Interface edits in a minibinder against PaaC

The target was the 1,2-phenylacetyl-CoA epoxidase subunit PaaC.

Target sequence: MKENLIQYIYGIADNDLILAQRLGELCGHGPSLETDIAMTNISLDLFGQVRSYYQYAAKILGNESTEDTIAFLRNEREYKNVLLVEQPNRDFGYTIARQFLFDNFHLLLLNELQNSKDEILAAIAKKSIKEVSYHVRFSSDWIKRLGDGTEESHSRIQTAINYLWVYTDELFHVTDADKAMINEGIGVDVRSLKEPFYKKINEVLEEATLQTLDIQYFQKGGKQGIHTEHLGYLLTEMQYMQRTFPKMEW

Starting minibinder sequence: MEEELEEAIEEAKGMDGDEAIEFAREVIRKFIRELADDDDDDDDDDDDEIRRLIKAFIARFARMLFRRPN

Co-folded model of the target and the binder:
Amino acid sequence: MKENLIQYIYGIADNDLILAQRLGELCGHGPSLETDIAMTNISLDLFGQVRSYYQYAAKILGNESTEDTIAFLRNEREYKNVLLVEQPNRDFGYTIARQFLFDNFHLLLLNELQNSKDEILAAIAKKSIKEVSYHVRFSSDWIKRLGDGTEESHSRIQTAINYLWVYTDELFHVTDADKAMINEGIGVDVRSLKEPFYKKINEVLEEATLQTLDIQYFQKGGKQGIHTEHLGYLLTEMQYMQRTFPKMEW
Amino acid sequence: MEEELEEAIEEAKGMDGDEAIEFAREVIRKFIRELADDDDDDDDDDDDEIRRLIKAFIARFARMLFRRPN
């Protein structure tokens, strides 16, 4: 029971952690001052949300577990983020497309999670909804700008959407820990979010004059700890900073 | 330059989590504003340094945020 709740918390918070790290890597490289400020604010929003989730997980675990050990000292297979969020920052279009796809899922998730029987998760969701609503507007507006921009911006964002599309179905994958939490009224049944997610995504893509996709092949594994090489590289960078400085506590 | 980062991290340690996050927004906004002001100068090396400082600050801030006792 406690183990299923901890795994459920990781499934939500690890997405936010990895996405926040990806956004932080791009700070200062956006197309404008306002965009750099916005992307940094989104990264900080996500780090704040992660802290709340990991603080709760650490309390459940007890003993020597802390937000720091959960965030930085787990083995790769223990991270439960979806593959979508670990994909690299290839260009601004990829960053925006990844954000757009995740933000729309994330808002739908939080809108349901605020009704959880777990009062701590519900409170985190309630506090986070306003932030993620802004994230959705930011990323959706950029999709429209890039789609209706130059021929080059249109082509780049279409390429990014096409590349990332194979990672979207995993957002709706339900693990055994997820099933246990859904049955207890704690977890959100993400399968119910799939239809409204794709409806919203396709509405924005059509408004942006971008092609919508109808593919049958999808990638998954992250929610069960099986990741692409991209997570390994990211964790090495994160963990190197934590492990190399000798004055830091473990 | 790294001294400003160190001082900002040290100052943030005295804040609660929400206060620390808001403080970080202002620190980063200052550095990003300095990057925009460099568009008026001919010195490209300053832009790369500011980008490096922003990346370093975010990584250090995240570490500080997760190490807070409450």
């Amino acid at each position: 029971m406690k183990e299923n709740l901890i795994q459920y918390i990781y499934g939500i918070a690890d997405n936010d952690l990895i996405l926040a790290q990806r956004l932080g890597e791009l700070c200062g490289h956006g197309p404008s001052l306002e965009t750099d400020i916005a992307m940094t604010n989104i990264s900080l929003d996500l780090f704040g949300q992660v802290r709340s989730y990991y603080q709760y997980a650490a309390k459940i675990l007890g003993n020597e577990s802390t937000e720091d050990t959960i965030a930085f000292l787990r083995n790769e297979r223990e991270y439960k983020n979806v593959l979508l969020v670990e994909q690299p920052n290839r260009d601004f279009g990829y960053t925006i497309a990844r954000q757009f796809l995740f933000d729309n899922f994330h808002l739908l998730l939080l809108n349901e999670l605020q009704n959880s029987k777990d009062e701590i998760l519900a409170a985190i969701a309630k506090k986070s909804i306003k932030e993620v609503s802004y994230h959705v507007r930011f990323s959706s507006d950029w999709i429209k700008r890039l789609g209706d921009g130059t021929e080059e911006s249109h082509s780049r964002i279409q390429t990014a959407i096409n590349y990332l599309w194979v990672y979207t179905d995993e957002l709706f994958h339900v693990t055994d820990a997820d099933k246990a939490m859904i049955n207890e009224g704690i977890g959100v049944d993400v399968r119910s979010l799939k239809e409204p997610f794709y409806k919203k995504i396709n509405e924005v893509l059509e408004e942006a004059t971008l092609q919508t996709l109808d593919i049958q092949y999808f990638q998954k594994g992250g929610k069960q700890g099986i990741h692409t090489e991209h997570l390994g590289y990211l964790l090495t960078e994160m963990q190197y900073m934590q492990r190399t400085f000798p004055k830091m506590e473990w | 330059m790294e001294e400003e980062l160190e001082e900002a991290i040290e100052e943030a340690k005295g804040m609660d989590g929400d206060e620390a996050i808001e403080f970080a927004r202002e620190v980063i906004r200052k550095f990003i504003r300095e990057l925009a002001d460099d568009d008026d100068d001919d010195d490209d090396d300053d832009d790369d340094e500011i980008r490096r400082l922003i990346k370093a600050f975010i990584a250090r801030f995240a570490r500080m945020l997760f190490r807070r006792p409450n």

Structures, and whether each edit strengthened, weakened or preserved binding, were computed rather than measured.

The first candidate carried K55Q in the binder's third helix, where Lys55 rested against target Glu25. The edit was predicted to be harmless but brought no gain, so it was not kept. Gln55 formed a hydrogen bond to the backbone of Glu25, apparently an even trade for the lysine's contact.

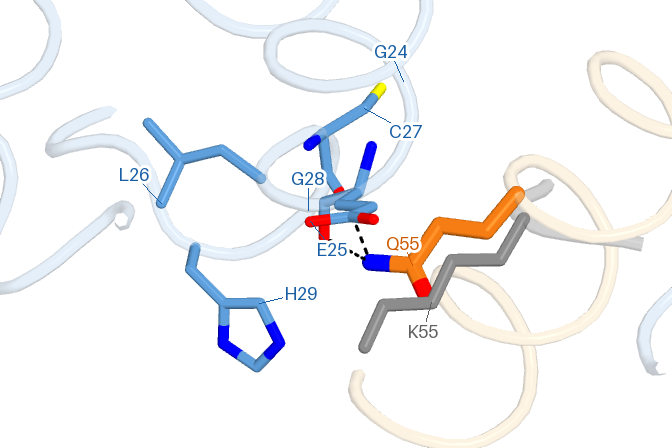
The K55Q edit near target Gly24 through His29, with the old side chain in gray, the new one in orange and target residues in blue. Only one of the repeated predictions is pictured each time, with dashes for its possible hydrogen bonds; a bond that most other predictions lack is treated as absent in the text.

I21M changed an isoleucine in the binder's second helix that only grazed target Leu44 and Gly48. The candidate came out level with the parent sequence in the prediction and was set aside. Met21 settled against Leu44, but contacts elsewhere were both gained and lost, the losses including the salt bridge from binder Asp18 to target Lys127. These shifts may have cancelled out.

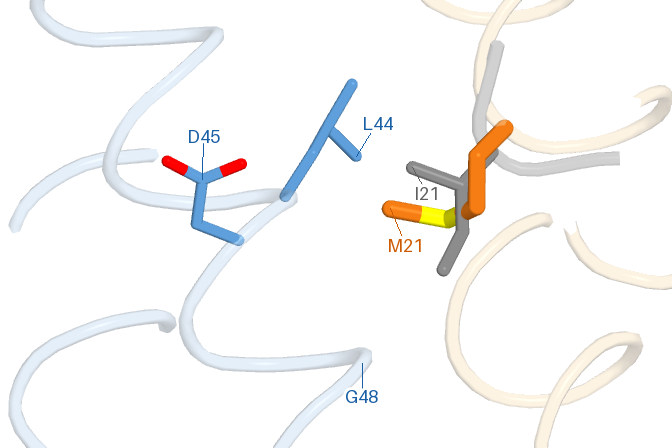
The I21M edit beside target Leu44, Asp45 and Gly48.

R29V replaced a second-helix arginine that lay against target Ile37. Predicted binding was about the same, and the arginine stayed. Valine still touched Ile37, which suggested that this nonpolar contact needed neither a long side chain nor a charge.

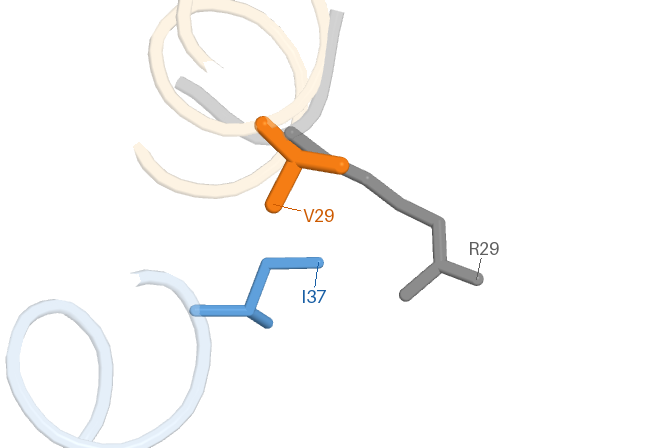
The R29V edit with target Ile37.

F66A removed an aromatic ring at the end of the binder's third helix. Phe66 sat among target Leu17, Phe47, Val50, Arg51, Glu67, Asp68, Ala71 and Phe72, with a backbone hydrogen bond to Asp68. The candidate was predicted to bind far worse and was dropped. It could not be placed on the target with confidence, probably because a methyl group could not fill the largely hydrophobic pocket that had anchored the ring.

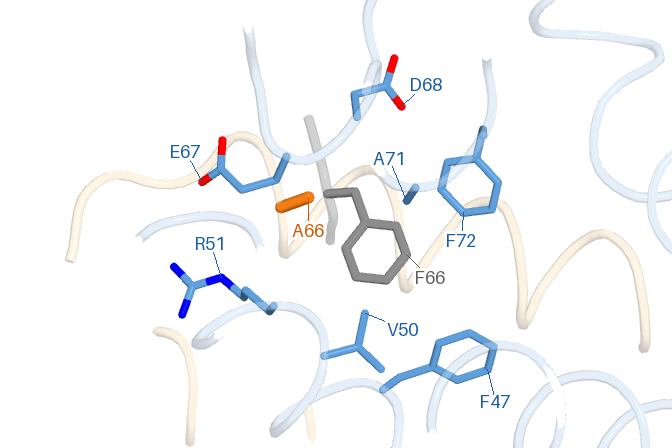
The F66A edit among target Phe47, Val50, Arg51, Ala71 and Phe72.

R51K altered the binder's own Arg51, a third-helix residue that touched target Gly28 and His29 and hydrogen-bonded to the Gly28 backbone. By the model, the candidate was about as likely to bind as the parent sequence, which was retained. Lysine made the same contacts, so either long, positive donor seemed to suit this target loop.

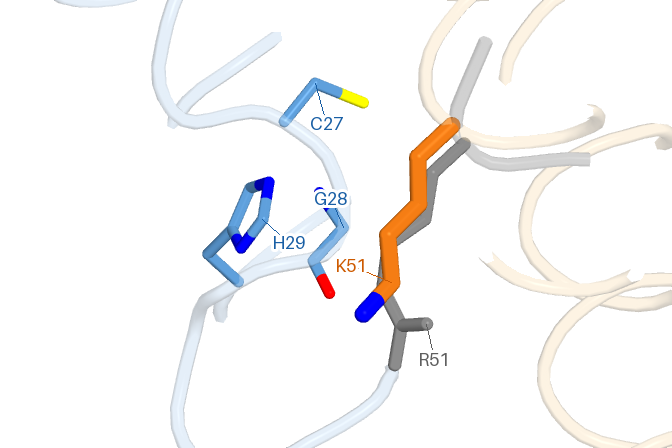
The R51K edit next to target Cys27, Gly28 and His29.

R25K made the same exchange in the second helix. Binder Arg25 formed a salt bridge with target Asp45, leaned on Leu44 and hydrogen-bonded to the side chain and backbone of Asn41. This candidate came out ahead in the prediction and became the parent sequence. Lys25 kept the salt bridge and the Leu44 contact, and touched Asn41 without hydrogen bonding to it. Elsewhere, binder Ile21 replaced Ala24 against target Leu44, and binder Arg60 and Arg68 reached target Met248 and Arg51, respectively. The slimmer cation may have let the binder seat better while preserving the charge pair.

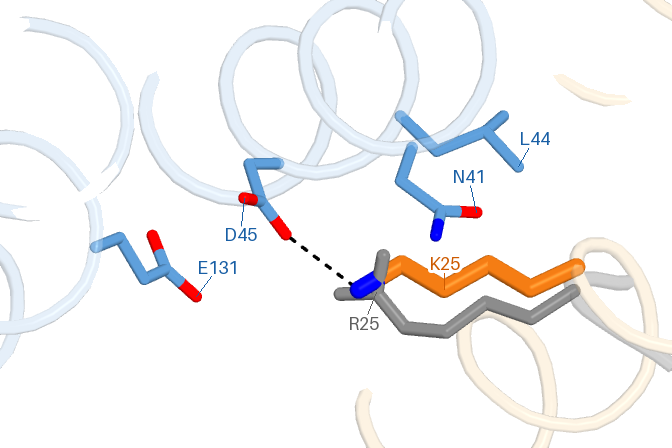
The R25K edit with target Asn41, Leu44, Asp45 and Glu131.

I28K put a charge on the second helix where binder Ile28 rested on target Thr40. The edit was predicted to be harmful and was discarded. Lys28 still touched Thr40 and added hydrogen bonds to it, to target Asn41 and to the backbone of target Ile37, while binder Ile58 lost contact with target Cys27. The new bonds probably did not repay the cost of taking a charged group out of water.

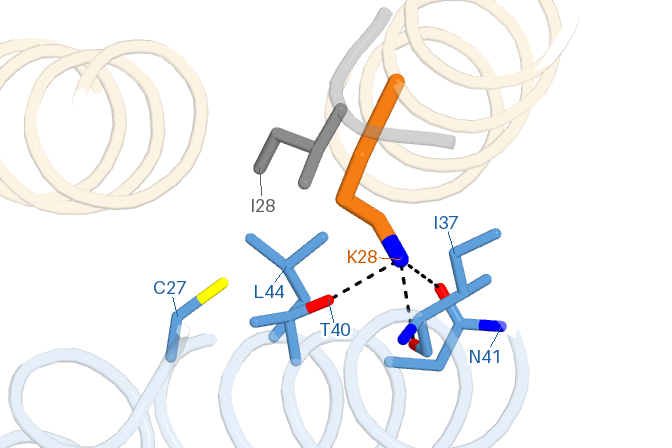
The I28K edit near target Ile37, Thr40 and Asn41.

F66N placed a small polar side chain where binder Phe66 filled the pocket around target Leu17, Phe47, Val50 and Phe72. The candidate fell far behind in the prediction, and phenylalanine stayed. Asn66 touched target Glu67, Ala71 and Phe72 and made a backbone hydrogen bond with Asp68, but did not reach Leu17, Phe47, Val50 or Arg51. As with alanine, the likely problem was the loss of hydrophobic bulk.

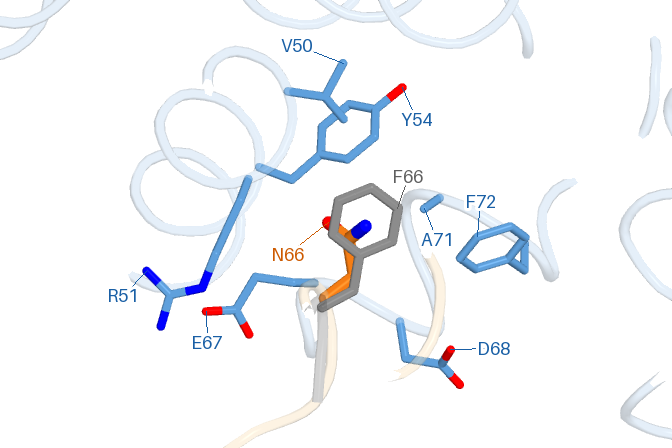
The F66N edit among target Val50, Arg51, Glu67, Asp68, Ala71 and Phe72.

G17P changed a glycine near the start of the binder's second helix that had no consistent contact with the target. The candidate was predicted to bind better, and the edit joined R25K in the parent sequence. Pro17 lay against target Arg51, although backbone hydrogen bonds from the binder's tail to target Arg51 and Gln55 disappeared. Proline often suits the first turn of a helix, and here it may have stiffened the backbone while adding a small nonpolar contact.

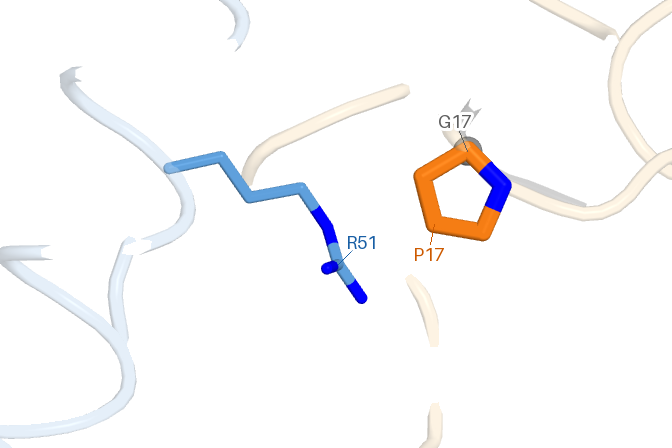
The G17P edit beside target Arg51.

F61Y added a hydroxyl to a third-helix ring that contacted target Leu44. By the model, this candidate was much less likely to bind, and it was rejected. Tyr61 held no stable contact with the target. Some contacts appeared elsewhere, but binder Ile58 and Leu65 parted from target Gly24 and Phe47, respectively. A plausible reading was that the hydroxyl fitted poorly in nonpolar surroundings and shifted the helix.

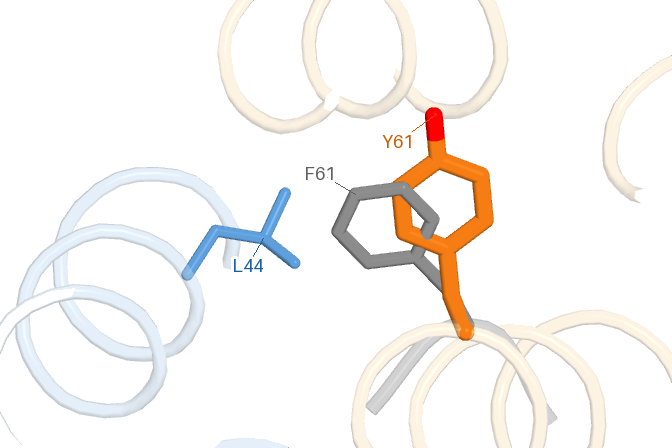
The F61Y edit with target Leu44.

R33K exchanged a second-helix arginine that touched target Leu33. The prediction showed little difference, so the parent sequence stood. Lys33 met the same leucine, presumably through the hydrocarbon stretch that both side chains share.

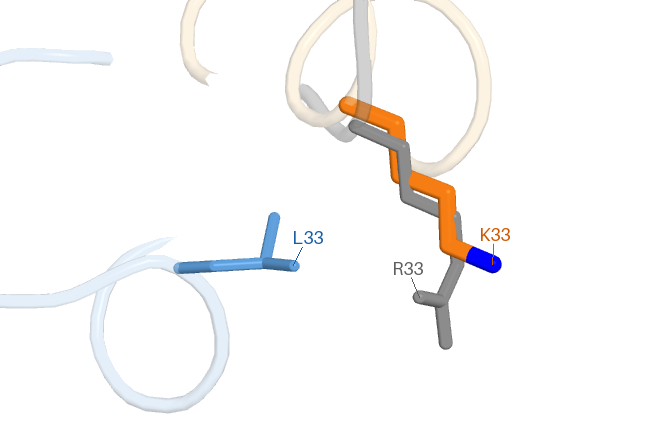
The R33K edit next to target Leu33.

D18W replaced binder Asp18, which formed a salt bridge from the second helix to target Lys127. The candidate came out behind in the prediction and was not kept. Trp18 lay against Lys127, and binder Asn70 picked up a contact with target Gln55, but the salt bridge was gone. An opposite charge seemed to be worth more here than a large ring.

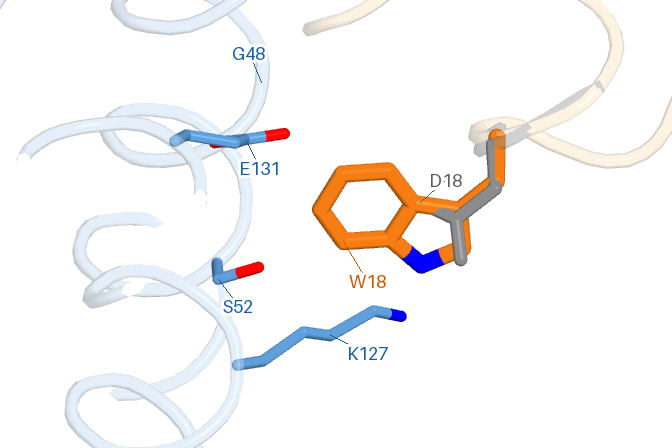
The D18W edit near target Gly48, Ser52, Lys127 and Glu131.

R67Q removed a charge from the binder's tail loop, where Arg67 touched target Asp68 and Trp250. The edit was predicted to be neutral and was left out. Gln67 kept both contacts, suggesting that the charge mattered little. New contacts from the binder's first helix to target Phe245 and Met248 brought no evident benefit.

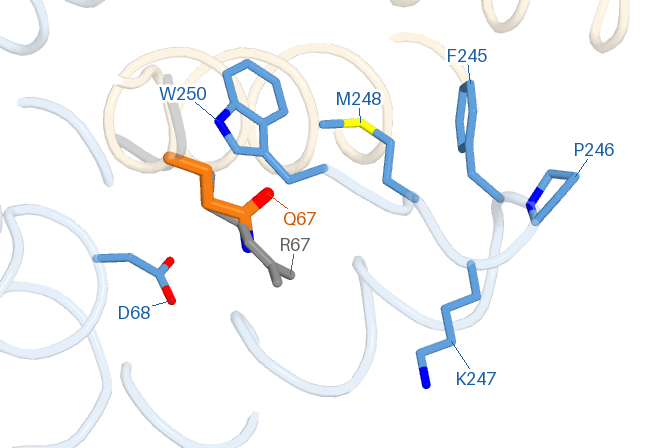
The R67Q edit with target Asp68, Phe245, Met248 and Trp250.

P17Y swapped the binder proline resting on target Arg51 for a tyrosine. Predicted binding was far worse, and proline remained. Tyr17 both touched and hydrogen-bonded to Arg51, but binder Leu65 lost its backbone hydrogen bond to that arginine and binder Ile58 left target Gly24. The bulky ring may have disturbed the arginine while giving up proline's rigidity, though the contacts alone did not explain so large a drop.

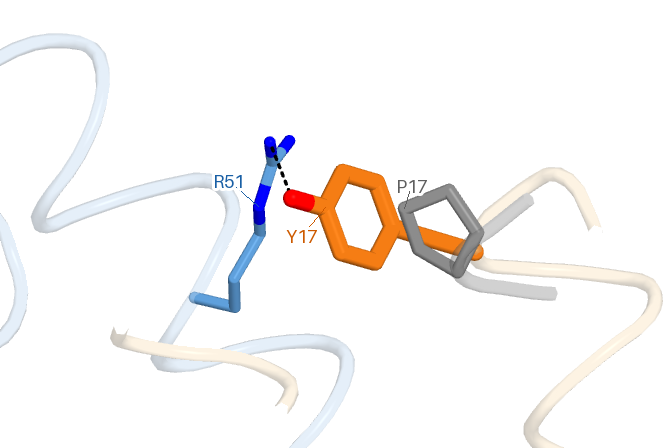
The P17Y edit beside target Arg51.

I32L moved the branch point of a second-helix side chain that nestled among target Cys27, Leu33, Asp36 and Ile37. The edit was predicted to be helpful and was carried into the parent sequence. Leu32 kept Cys27, Asp36 and Ile37 but no longer touched Leu33. Binder Lys55 gained a contact with target Met241, while binder Ile58 lost target Gly24. The contacts gave no clear reason for the gain, but leucine's shape or its stronger preference for helices may have contributed.

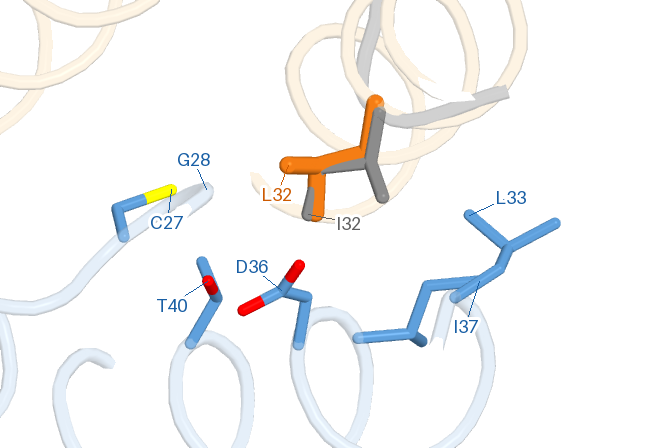
The I32L edit among target Cys27, Leu33, Asp36 and Ile37.

R29A trimmed binder Arg29, the second-helix residue lying against target Ile37, to a methyl group. The candidate was predicted to bind about as well as the parent sequence, which stayed unchanged. Ala29 still touched Ile37, as valine had, so this contact probably depended only on atoms close to the binder's backbone.

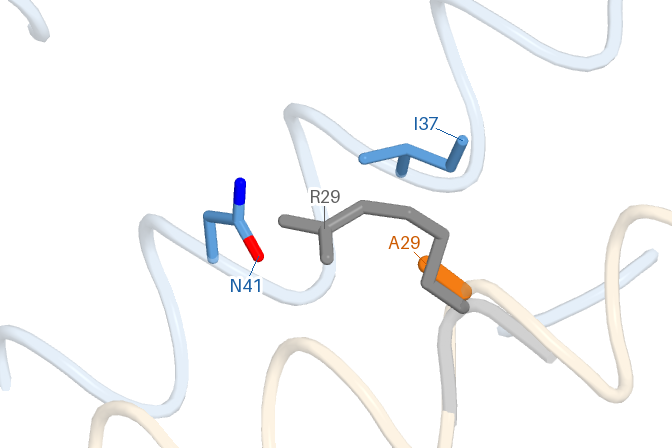
The R29A edit with target Ile37 and Asn41.

L32V shortened binder Leu32, which contacted target Cys27, Asp36 and Ile37 from the second helix. The candidate was predicted to bind worse, so leucine was retained. Val32 touched target Leu33 and Ile37 but missed Cys27 and Asp36, and the contact between binder Lys55 and target Met241 lapsed. Valine was probably too short to span a patch that both leucine and isoleucine had covered.

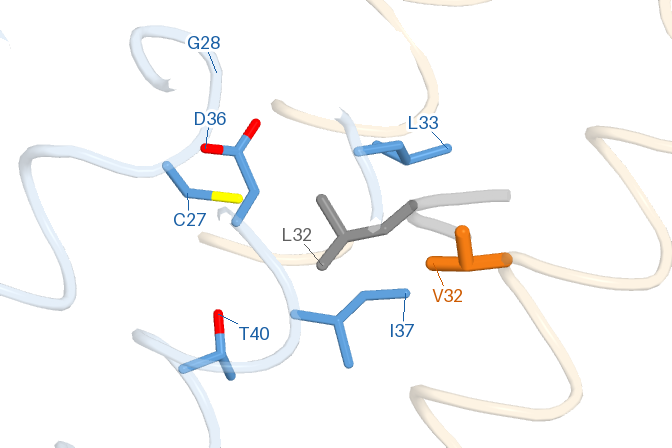
The L32V edit among target Cys27, Leu33, Asp36 and Ile37.

The best design overall carried G17P/R25K/I32L. It was predicted to bind far better than the starting minibinder, and its interface was modelled with confidence.

Final minibinder sequence: MEEELEEAIEEAKGMDPDEAIEFAKEVIRKFLRELADDDDDDDDDDDDEIRRLIKAFIARFARMLFRRPN

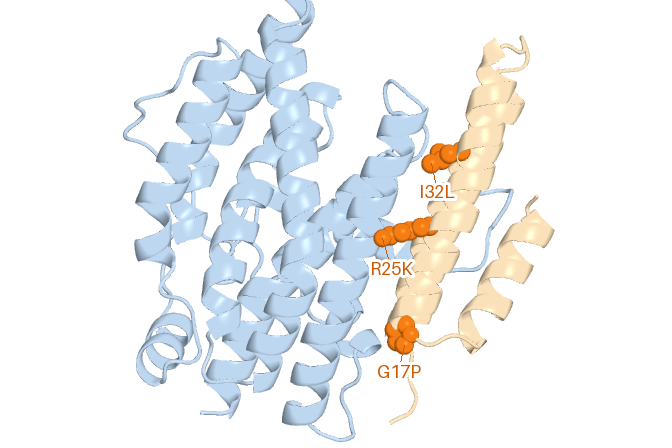
The whole final complex, with the target in pale blue, the binder in pale orange and the side chains changed by G17P/R25K/I32L as orange spheres.

Against PaaC, the predictions favored an interface carried mainly by closely fitted hydrophobic side chains on the binder's second and third helices. These were Phe66 in the pocket around target Leu17, Val50 and Phe72, Phe61 against target Leu44, Ile28 against target Thr40, and Leu32 across target Cys27, Asp36 and Ile37. They also favored two charge pairs, binder Asp18 with target Lys127 and binder Lys25 with target Asp45, and a proline at binder position 17 beside target Arg51. Binder positions 21, 29, 33, 51, 55 and 67 tolerated the replacements tried. The binder changes to avoid, by the model, were a small or polar residue at 66, tyrosine at 61 or 17, lysine at 28, a side chain as short as valine at 32, and a large ring in place of the acid at 18.